# Fitting a minibinder to a PadR family regulator

The target, a PadR family transcriptional regulator from Streptosporangium sp. 'caverna': MVKMTEATYFILVALLQEPLHGYGIIKRAHEQSSGEVRLPVGTLYSALDRLSETGWVKVEREEIVNGRPRRYYRITDEGVTAVRAEAVRLQRAAFLVIRQIAVMGA

The starting binder, 72 residues long: SPSEEELEEFQEEQFFILNDMAMDFAAILKKKFPDEESLGTEAYKKLRKKLDDILWKFAGKLEKEYEEFKNR

In silico complex, binder last:
Amino acid sequence: MVKMTEATYFILVALLQEPLHGYGIIKRAHEQSSGEVRLPVGTLYSALDRLSETGWVKVEREEIVNGRPRRYYRITDEGVTAVRAEAVRLQRAAFLVIRQIAVMGA
Amino acid sequence: SPSEEELEEFQEEQFFILNDMAMDFAAILKKKFPDEESLGTEAYKKLRKKLDDILWKFAGKLEKEYEEFKNR
Repeated sequence: MVKMTEATYFILVALLQEPLHGYGIIKRAHEQSSGEVRLPVGTLYSALDRLSETGWVKVEREEIVNGRPRRYYRITDEGVTAVRAEAVRLQRAAFLVIRQIAVMGA
Repeated sequence: SPSEEELEEFQEEQFFILNDMAMDFAAILKKKFPDEESLGTEAYKKLRKKLDDILWKFAGKLEKEYEEFKNR
């Protein structure tokens, strides 16, 4: 079972609600992580390339505005399945700690 | 005071500016460090951090501009 990186996790989570352009992903990942995740721009675009190769993210649309590309990325059904599986894994890991703390207070 | 639609349009324009900047910074990094092996170098990490700090500092300034617009 392959462990998902924190960056990949928050990119996919950011895309669950709607397609976003690159800065939109950076902003949402920062907000959803309570400020703990600041995706570097190089990390973001290399991760998006990798996620596209795995089929977890696709370019939803691309516009050219004033000679500049505006790319919107969306999560695929495969990506949703992947992030859901990671969320379950994280929940199980967190539960081990919560269970140990509850036993200590009993 | 601006309407909800005016606030959304104002912020969306700021996000496009920041998105253009993020893409330009990523292109600078890719041009200077095109090989995956160079991504672990101190030179790459130093430039990446500097560009990210510039982006977030500018985003902070745009956020203040938005708050001023919102509170007109």

The target site offers nonpolar surface at Y23, I26, P40, V41 and Y45, alongside positive charges at K27, R38, R68 and R70. The binder meets it mainly with helices 1 and 3. All structures and effects here are computed rather than measured, with each outcome resting on a prediction of the interface.

Each round makes one change to the baseline, the best design so far.

## Round 1: D52I

Is D52I predicted to be a gain, a loss or neutral for binding? A large loss.

Binder D52, on helix 3, lies at the edge of contact with target R38, P40 and V41. Isoleucine replaces its carboxylate with a branched hydrocarbon, and the binder can no longer be placed reliably. Such light contacts do not explain so large an effect. The starting design remains the baseline.

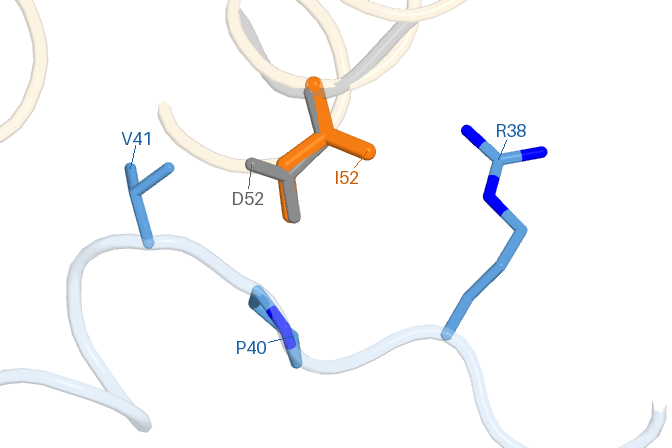
D52I is overlaid on the earlier pose, with the old side chain gray, the new one orange, and target R38, P40 and V41 blue. Throughout, dashed lines are the polar contacts of just the one model drawn; the description keeps to bonds found in a majority of the models.

## Round 2: F16G

Is F16G expected to increase affinity for the target? Yes, an increase is expected.

Binder F16, on helix 1, rests against target H21 and R70, whereas glycine only grazes R70. Binder D20 also loses its salt bridge and backbone hydrogen bond to target R68, and binder M23 leaves target P69. These losses do not explain a gain, though removing the ring may let the helix settle more comfortably. F16G joins the baseline.

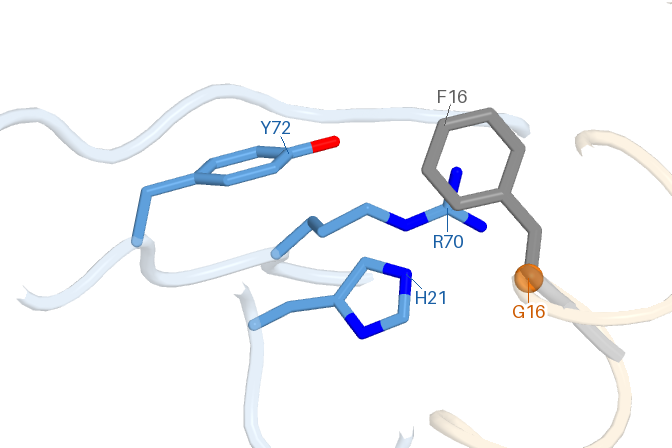
F16G is shown with target H21, R70 and Y72.

## Round 3: L55D

Does L55D leave predicted affinity intact? No, it drops sharply.

Binder L55, on helix 3, only brushes target V41, yet the aspartate variant has no dependable bound arrangement. A charge may be costly beside that nonpolar residue, or leucine may help hold the binder's helices together. L55 stays.

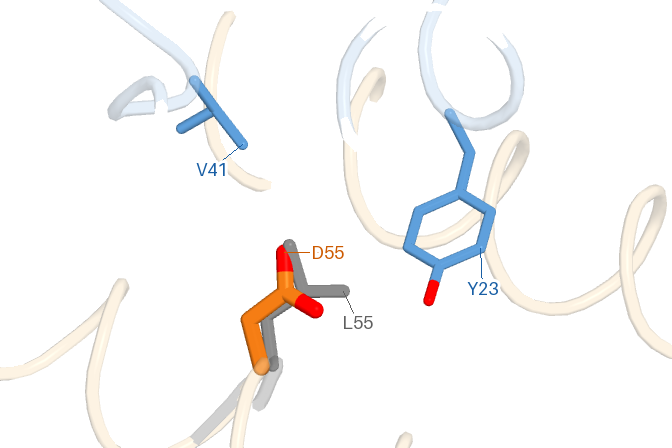
L55D is overlaid on the earlier pose near target Y23 and V41.

## Round 4: D52L

Does D52L count as a gain, a loss or neutral for modelled binding? A heavy loss.

In the current baseline, binder D52 sits against target P40 and hydrogen-bonds to the backbone of V41. A leucine side chain cannot make that bond, which may be why the binder's placement becomes uncertain. The change is dropped.

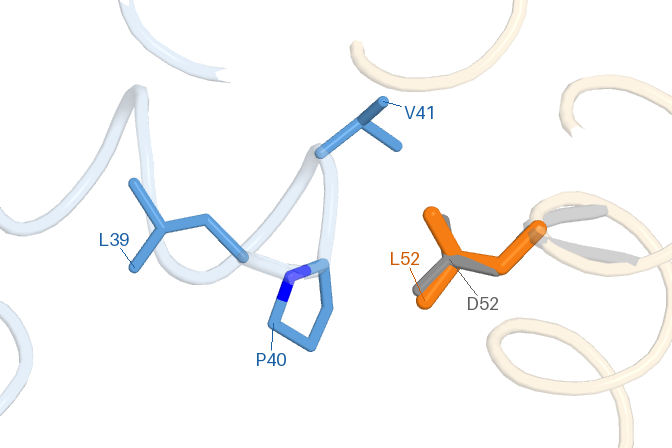
D52L is laid onto the earlier pose beside target L39, P40 and V41.

## Round 5: K32E

Should K32E be expected to raise affinity? No, it is expected to stay about the same.

The change reverses a charge on binder helix 1. Neither lysine nor glutamate keeps a lasting contact with the target, which probably explains the indifference. The baseline keeps K32.

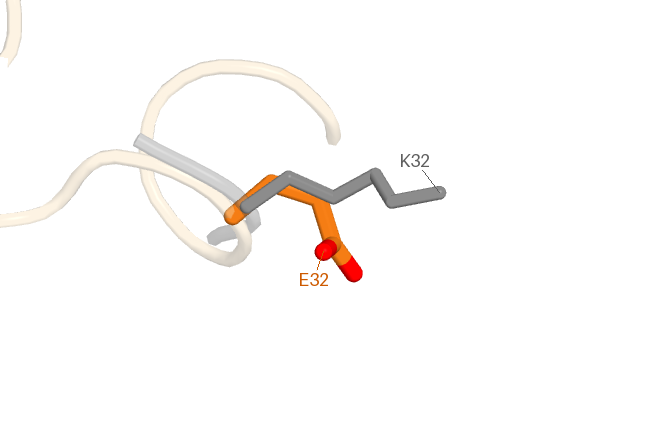
K32E is shown with no target residue close enough to draw.

## Round 6: D52M

Is predicted affinity preserved with D52M? No, it falls steeply.

Methionine is flexible, but it cannot reproduce binder D52's hydrogen bond to the target V41 backbone beside P40, and no convincing complex emerges. Isoleucine, leucine and methionine fare alike despite their different shapes, suggesting that this spot needs a short polar or charged group. D52 stays.

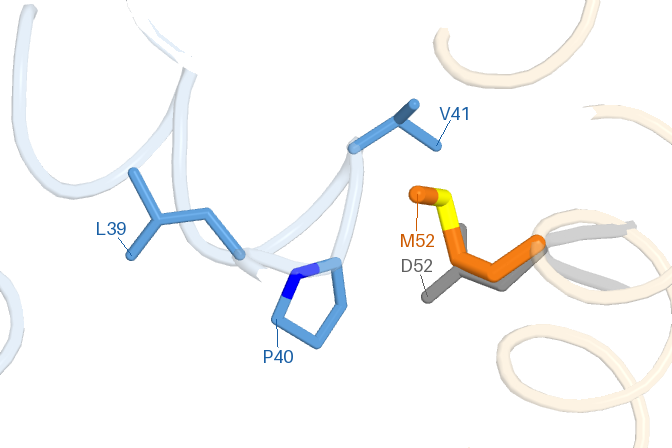
D52M is superimposed on the earlier pose with target L39, P40 and V41.

## Round 7: A26M

Is A26M a gain, a loss or neutral in computed binding? A large loss.

Binder A26, on helix 1, sets its methyl group against target Y45. With methionine, the binding geometry is uncertain. The helix probably lies too close to the tyrosine ring to admit a long side chain, and the baseline is unchanged.

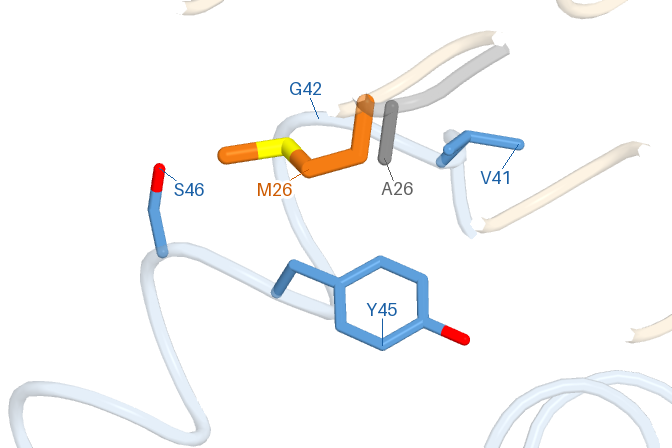
A26M is shown with target V41, G42, Y45 and S46.

## Round 8: D20E

Is D20E expected to strengthen binding? No, little difference is expected.

Binder D20, on helix 1, leans on target R68. The longer glutamate keeps that contact and adds a salt bridge to it, while binder A26 picks up target V41. The new ion pair may only repay the cost of shedding water and ordering flexible side chains. D20E is not carried forward.

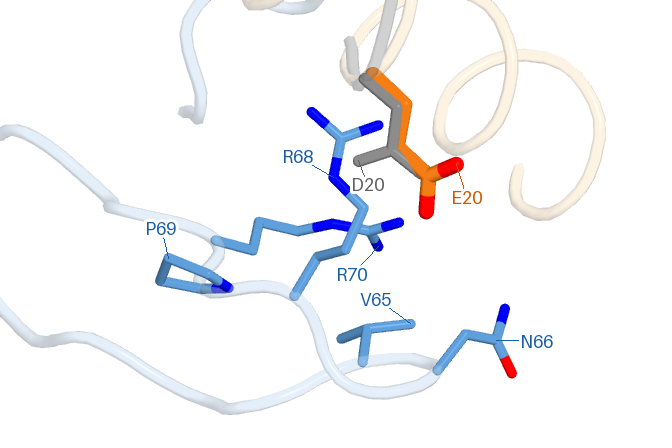
D20E appears beside target V65, N66, R68, P69 and R70.

## Round 9: N19F

Does modelled affinity hold up under N19F? No, it drops a long way.

Binder N19, on helix 1, nestles against target H21 and Y23 and hydrogen-bonds to the backbone of G22 and Y23. Phenylalanine is much larger and lacks the polar groups for those bonds. Either difference could explain why the variant has no trustworthy placement. N19 stays.

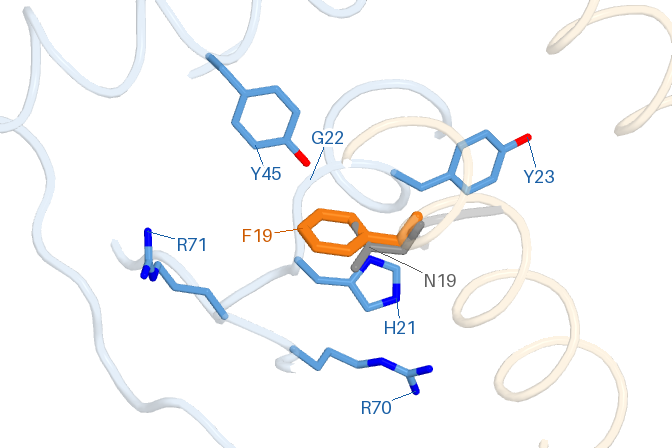
N19F is overlaid on the earlier pose among target H21, G22, Y23, Y45 and R70.

## Round 10: A26I

Does the prediction make A26I a gain, a loss or neutral for binding? A severe loss.

Isoleucine puts a branched side chain where binder A26 meets target Y45, and the complex is again poorly defined. Since isoleucine and methionine are both nonpolar, size is the likely problem. The baseline keeps alanine.

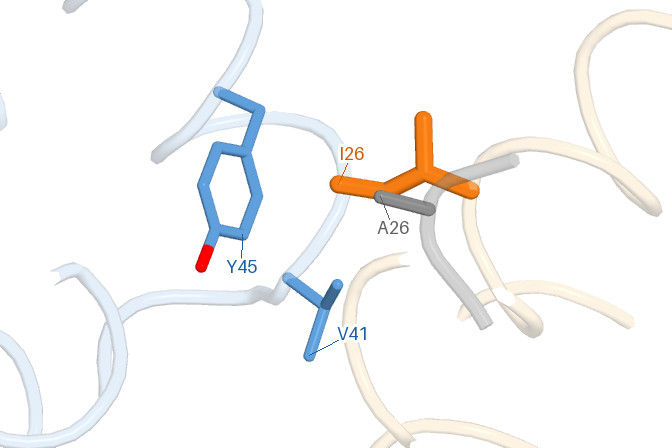
A26I is shown next to target V41 and Y45.

## Round 11: N19S

Is N19S expected to improve affinity? No, a large decrease is expected.

Serine retains binder N19's contacts with target H21 and Y23 and its hydrogen bond to the G22 backbone, but loses the bond to the Y23 backbone. Elsewhere, binder D20 gains a salt bridge to target R70, and binder M23 and A26 meet target Y45 and V41, respectively. These additions do not compensate, suggesting that reaching the Y23 backbone matters more. The change is discarded.

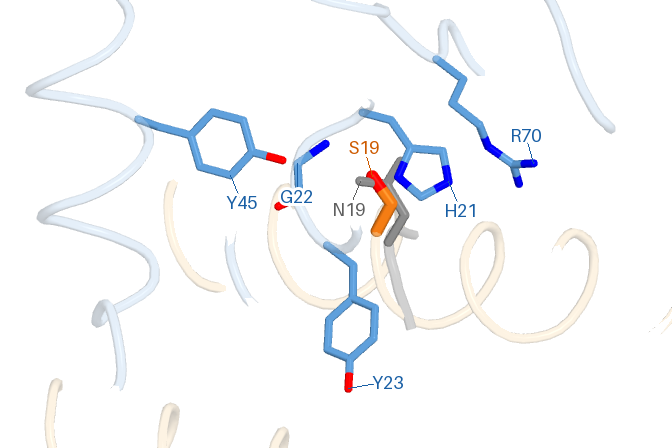
N19S is shown among target H21, G22, Y23, Y45 and R70.

## Round 12: L29H

Does L29H leave computed affinity intact? No, it falls sharply.

Binder L29, on helix 1, skims target V41 and G42, while histidine skims only G42. Binder D20 gains a salt bridge to target R70, and binder A22 meets target V41. The contacts offer no clear cause, though a polar ring may fit poorly near the valine. L29 stays.

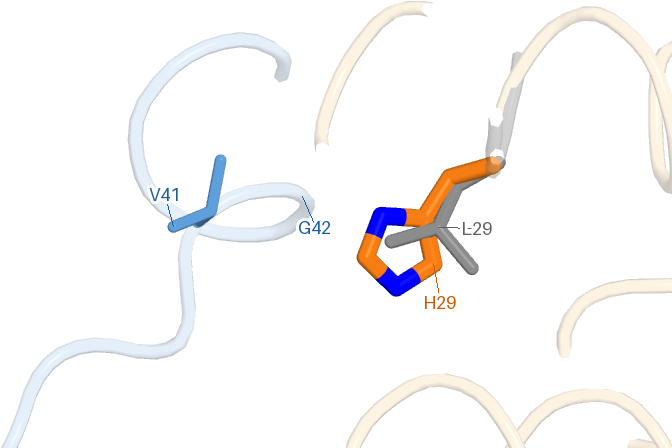
L29H appears with target V41 and G42.

## Round 13: F15D

Is F15D a gain, a loss or neutral for predicted binding? A gain.

Binder F15, on helix 1, lies against target Y23 and K27. Aspartate keeps those contacts and adds a salt bridge to K27. Nearby, binder N19 gains a hydrogen bond to target H21, and binder D20 a salt bridge to target R70. Matching the lysine's charge appears more useful here than covering it with a ring. F15D joins F16G in the baseline.

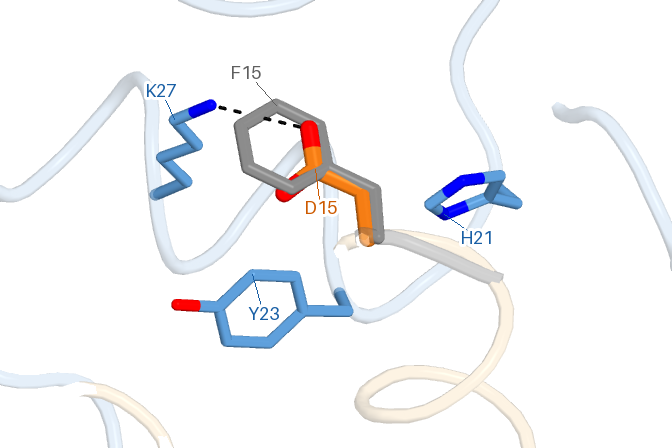
F15D is shown with target H21, Y23 and K27.

## Round 14: N19D

Is N19D expected to tighten binding? No, essentially the same affinity is expected.

Aspartate has nearly the shape of binder N19 and preserves its packing and its bonds to the target backbone at G22 and Y23. It trades the hydrogen bond to target H21 for contact and a salt bridge with R70. Set beside serine and phenylalanine, this suggests that the backbone bonds are what count. The baseline keeps N19.

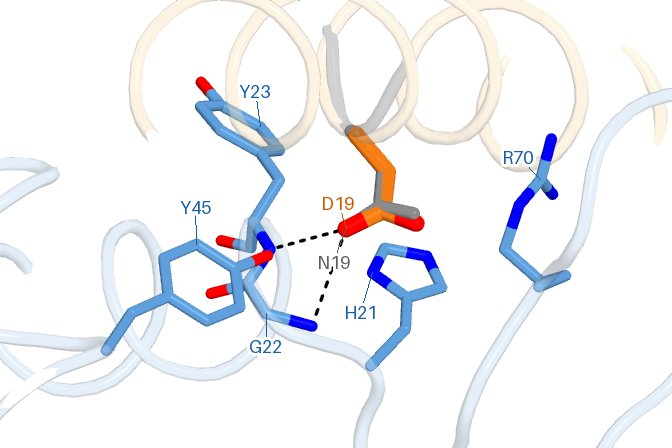
N19D appears among target H21, G22, Y23, Y45 and R70.

## Round 15: Y66F

Does Y66F preserve predicted affinity? Yes, it is about the same.

The change removes a hydroxyl from binder helix 3. Neither ring engages the target consistently, so there seems to be little to lose at the interface. Y66 is retained.

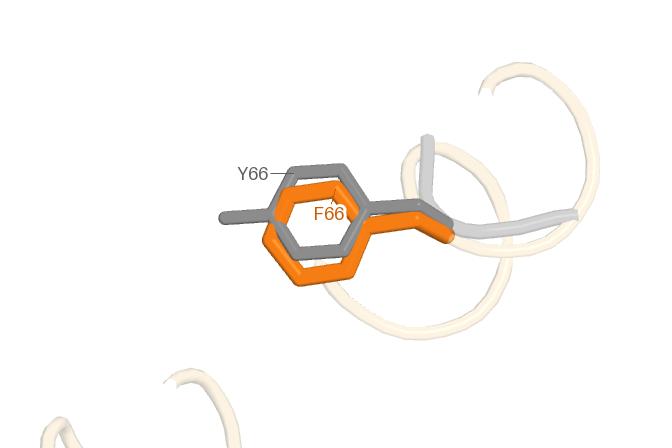
Y66F is shown with no target residue near enough to include.

## Round 16: E5A

Is E5A a gain, a loss or neutral for modelled binding? Neutral.

Binder E5 sits near the start of helix 1, where neither glutamate nor alanine has a persistent target partner. Its charge appears dispensable for binding, and the baseline stands.

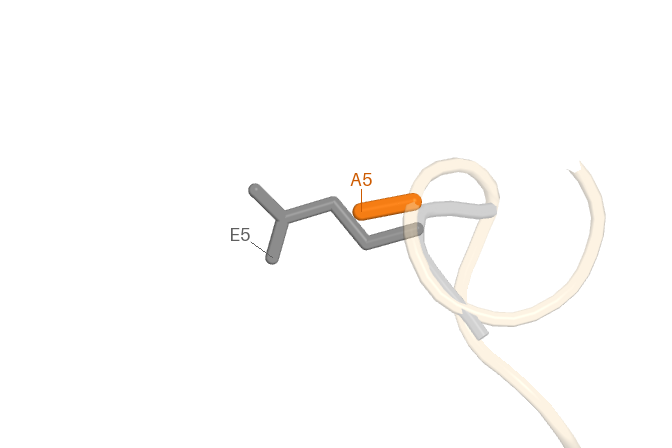
E5A is shown with no target residue in drawing range.

## What this target wants from a binder

The best design carries F15D and F16G and is predicted to bind far better than the start: SPSEEELEEFQEEQDGILNDMAMDFAAILKKKFPDEESLGTEAYKKLRKKLDDILWKFAGKLEKEYEEFKNR

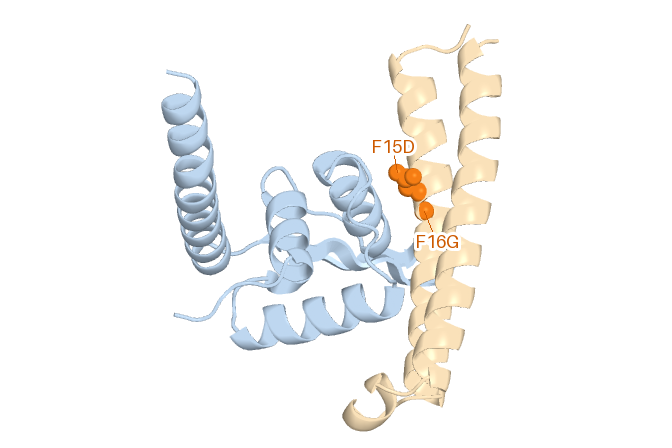
The final complex shows the target in pale blue and the binder in pale orange, with orange spheres marking F15D and F16G.

On binder helix 1, the predictions favor asparagine or aspartate at position 19, able to bond with the target backbone at G22 and Y23. They prefer aspartate to phenylalanine at 15, opposite target K27, and glycine to phenylalanine at 16, where the final backbone hydrogen-bonds to target R70. Position 26 does best kept small against target Y45.

On helix 3, they favor aspartate at 52 beside target P40, although its bond to the V41 backbone does not appear in every model. Binder L29 and L55 are worth keeping despite their slight contacts.

Other binder residues complete the modelled interface. D20 pairs with target R70, and glutamate serves about equally there. Binder D24 pairs with target R68, L18 rests on target Y23, A22 on target V41, R48 on target P40 and T43, and W56 on target I26, H30 and R38, though no round tests these five.

The predictions argue against hydrophobic replacements at binder position 52, bulk at 26, serine or phenylalanine at 19, histidine at 29 and aspartate at 55. The changes away from the interface, at 5, 32 and 66, make little difference, and an added salt bridge does not by itself promise higher predicted affinity.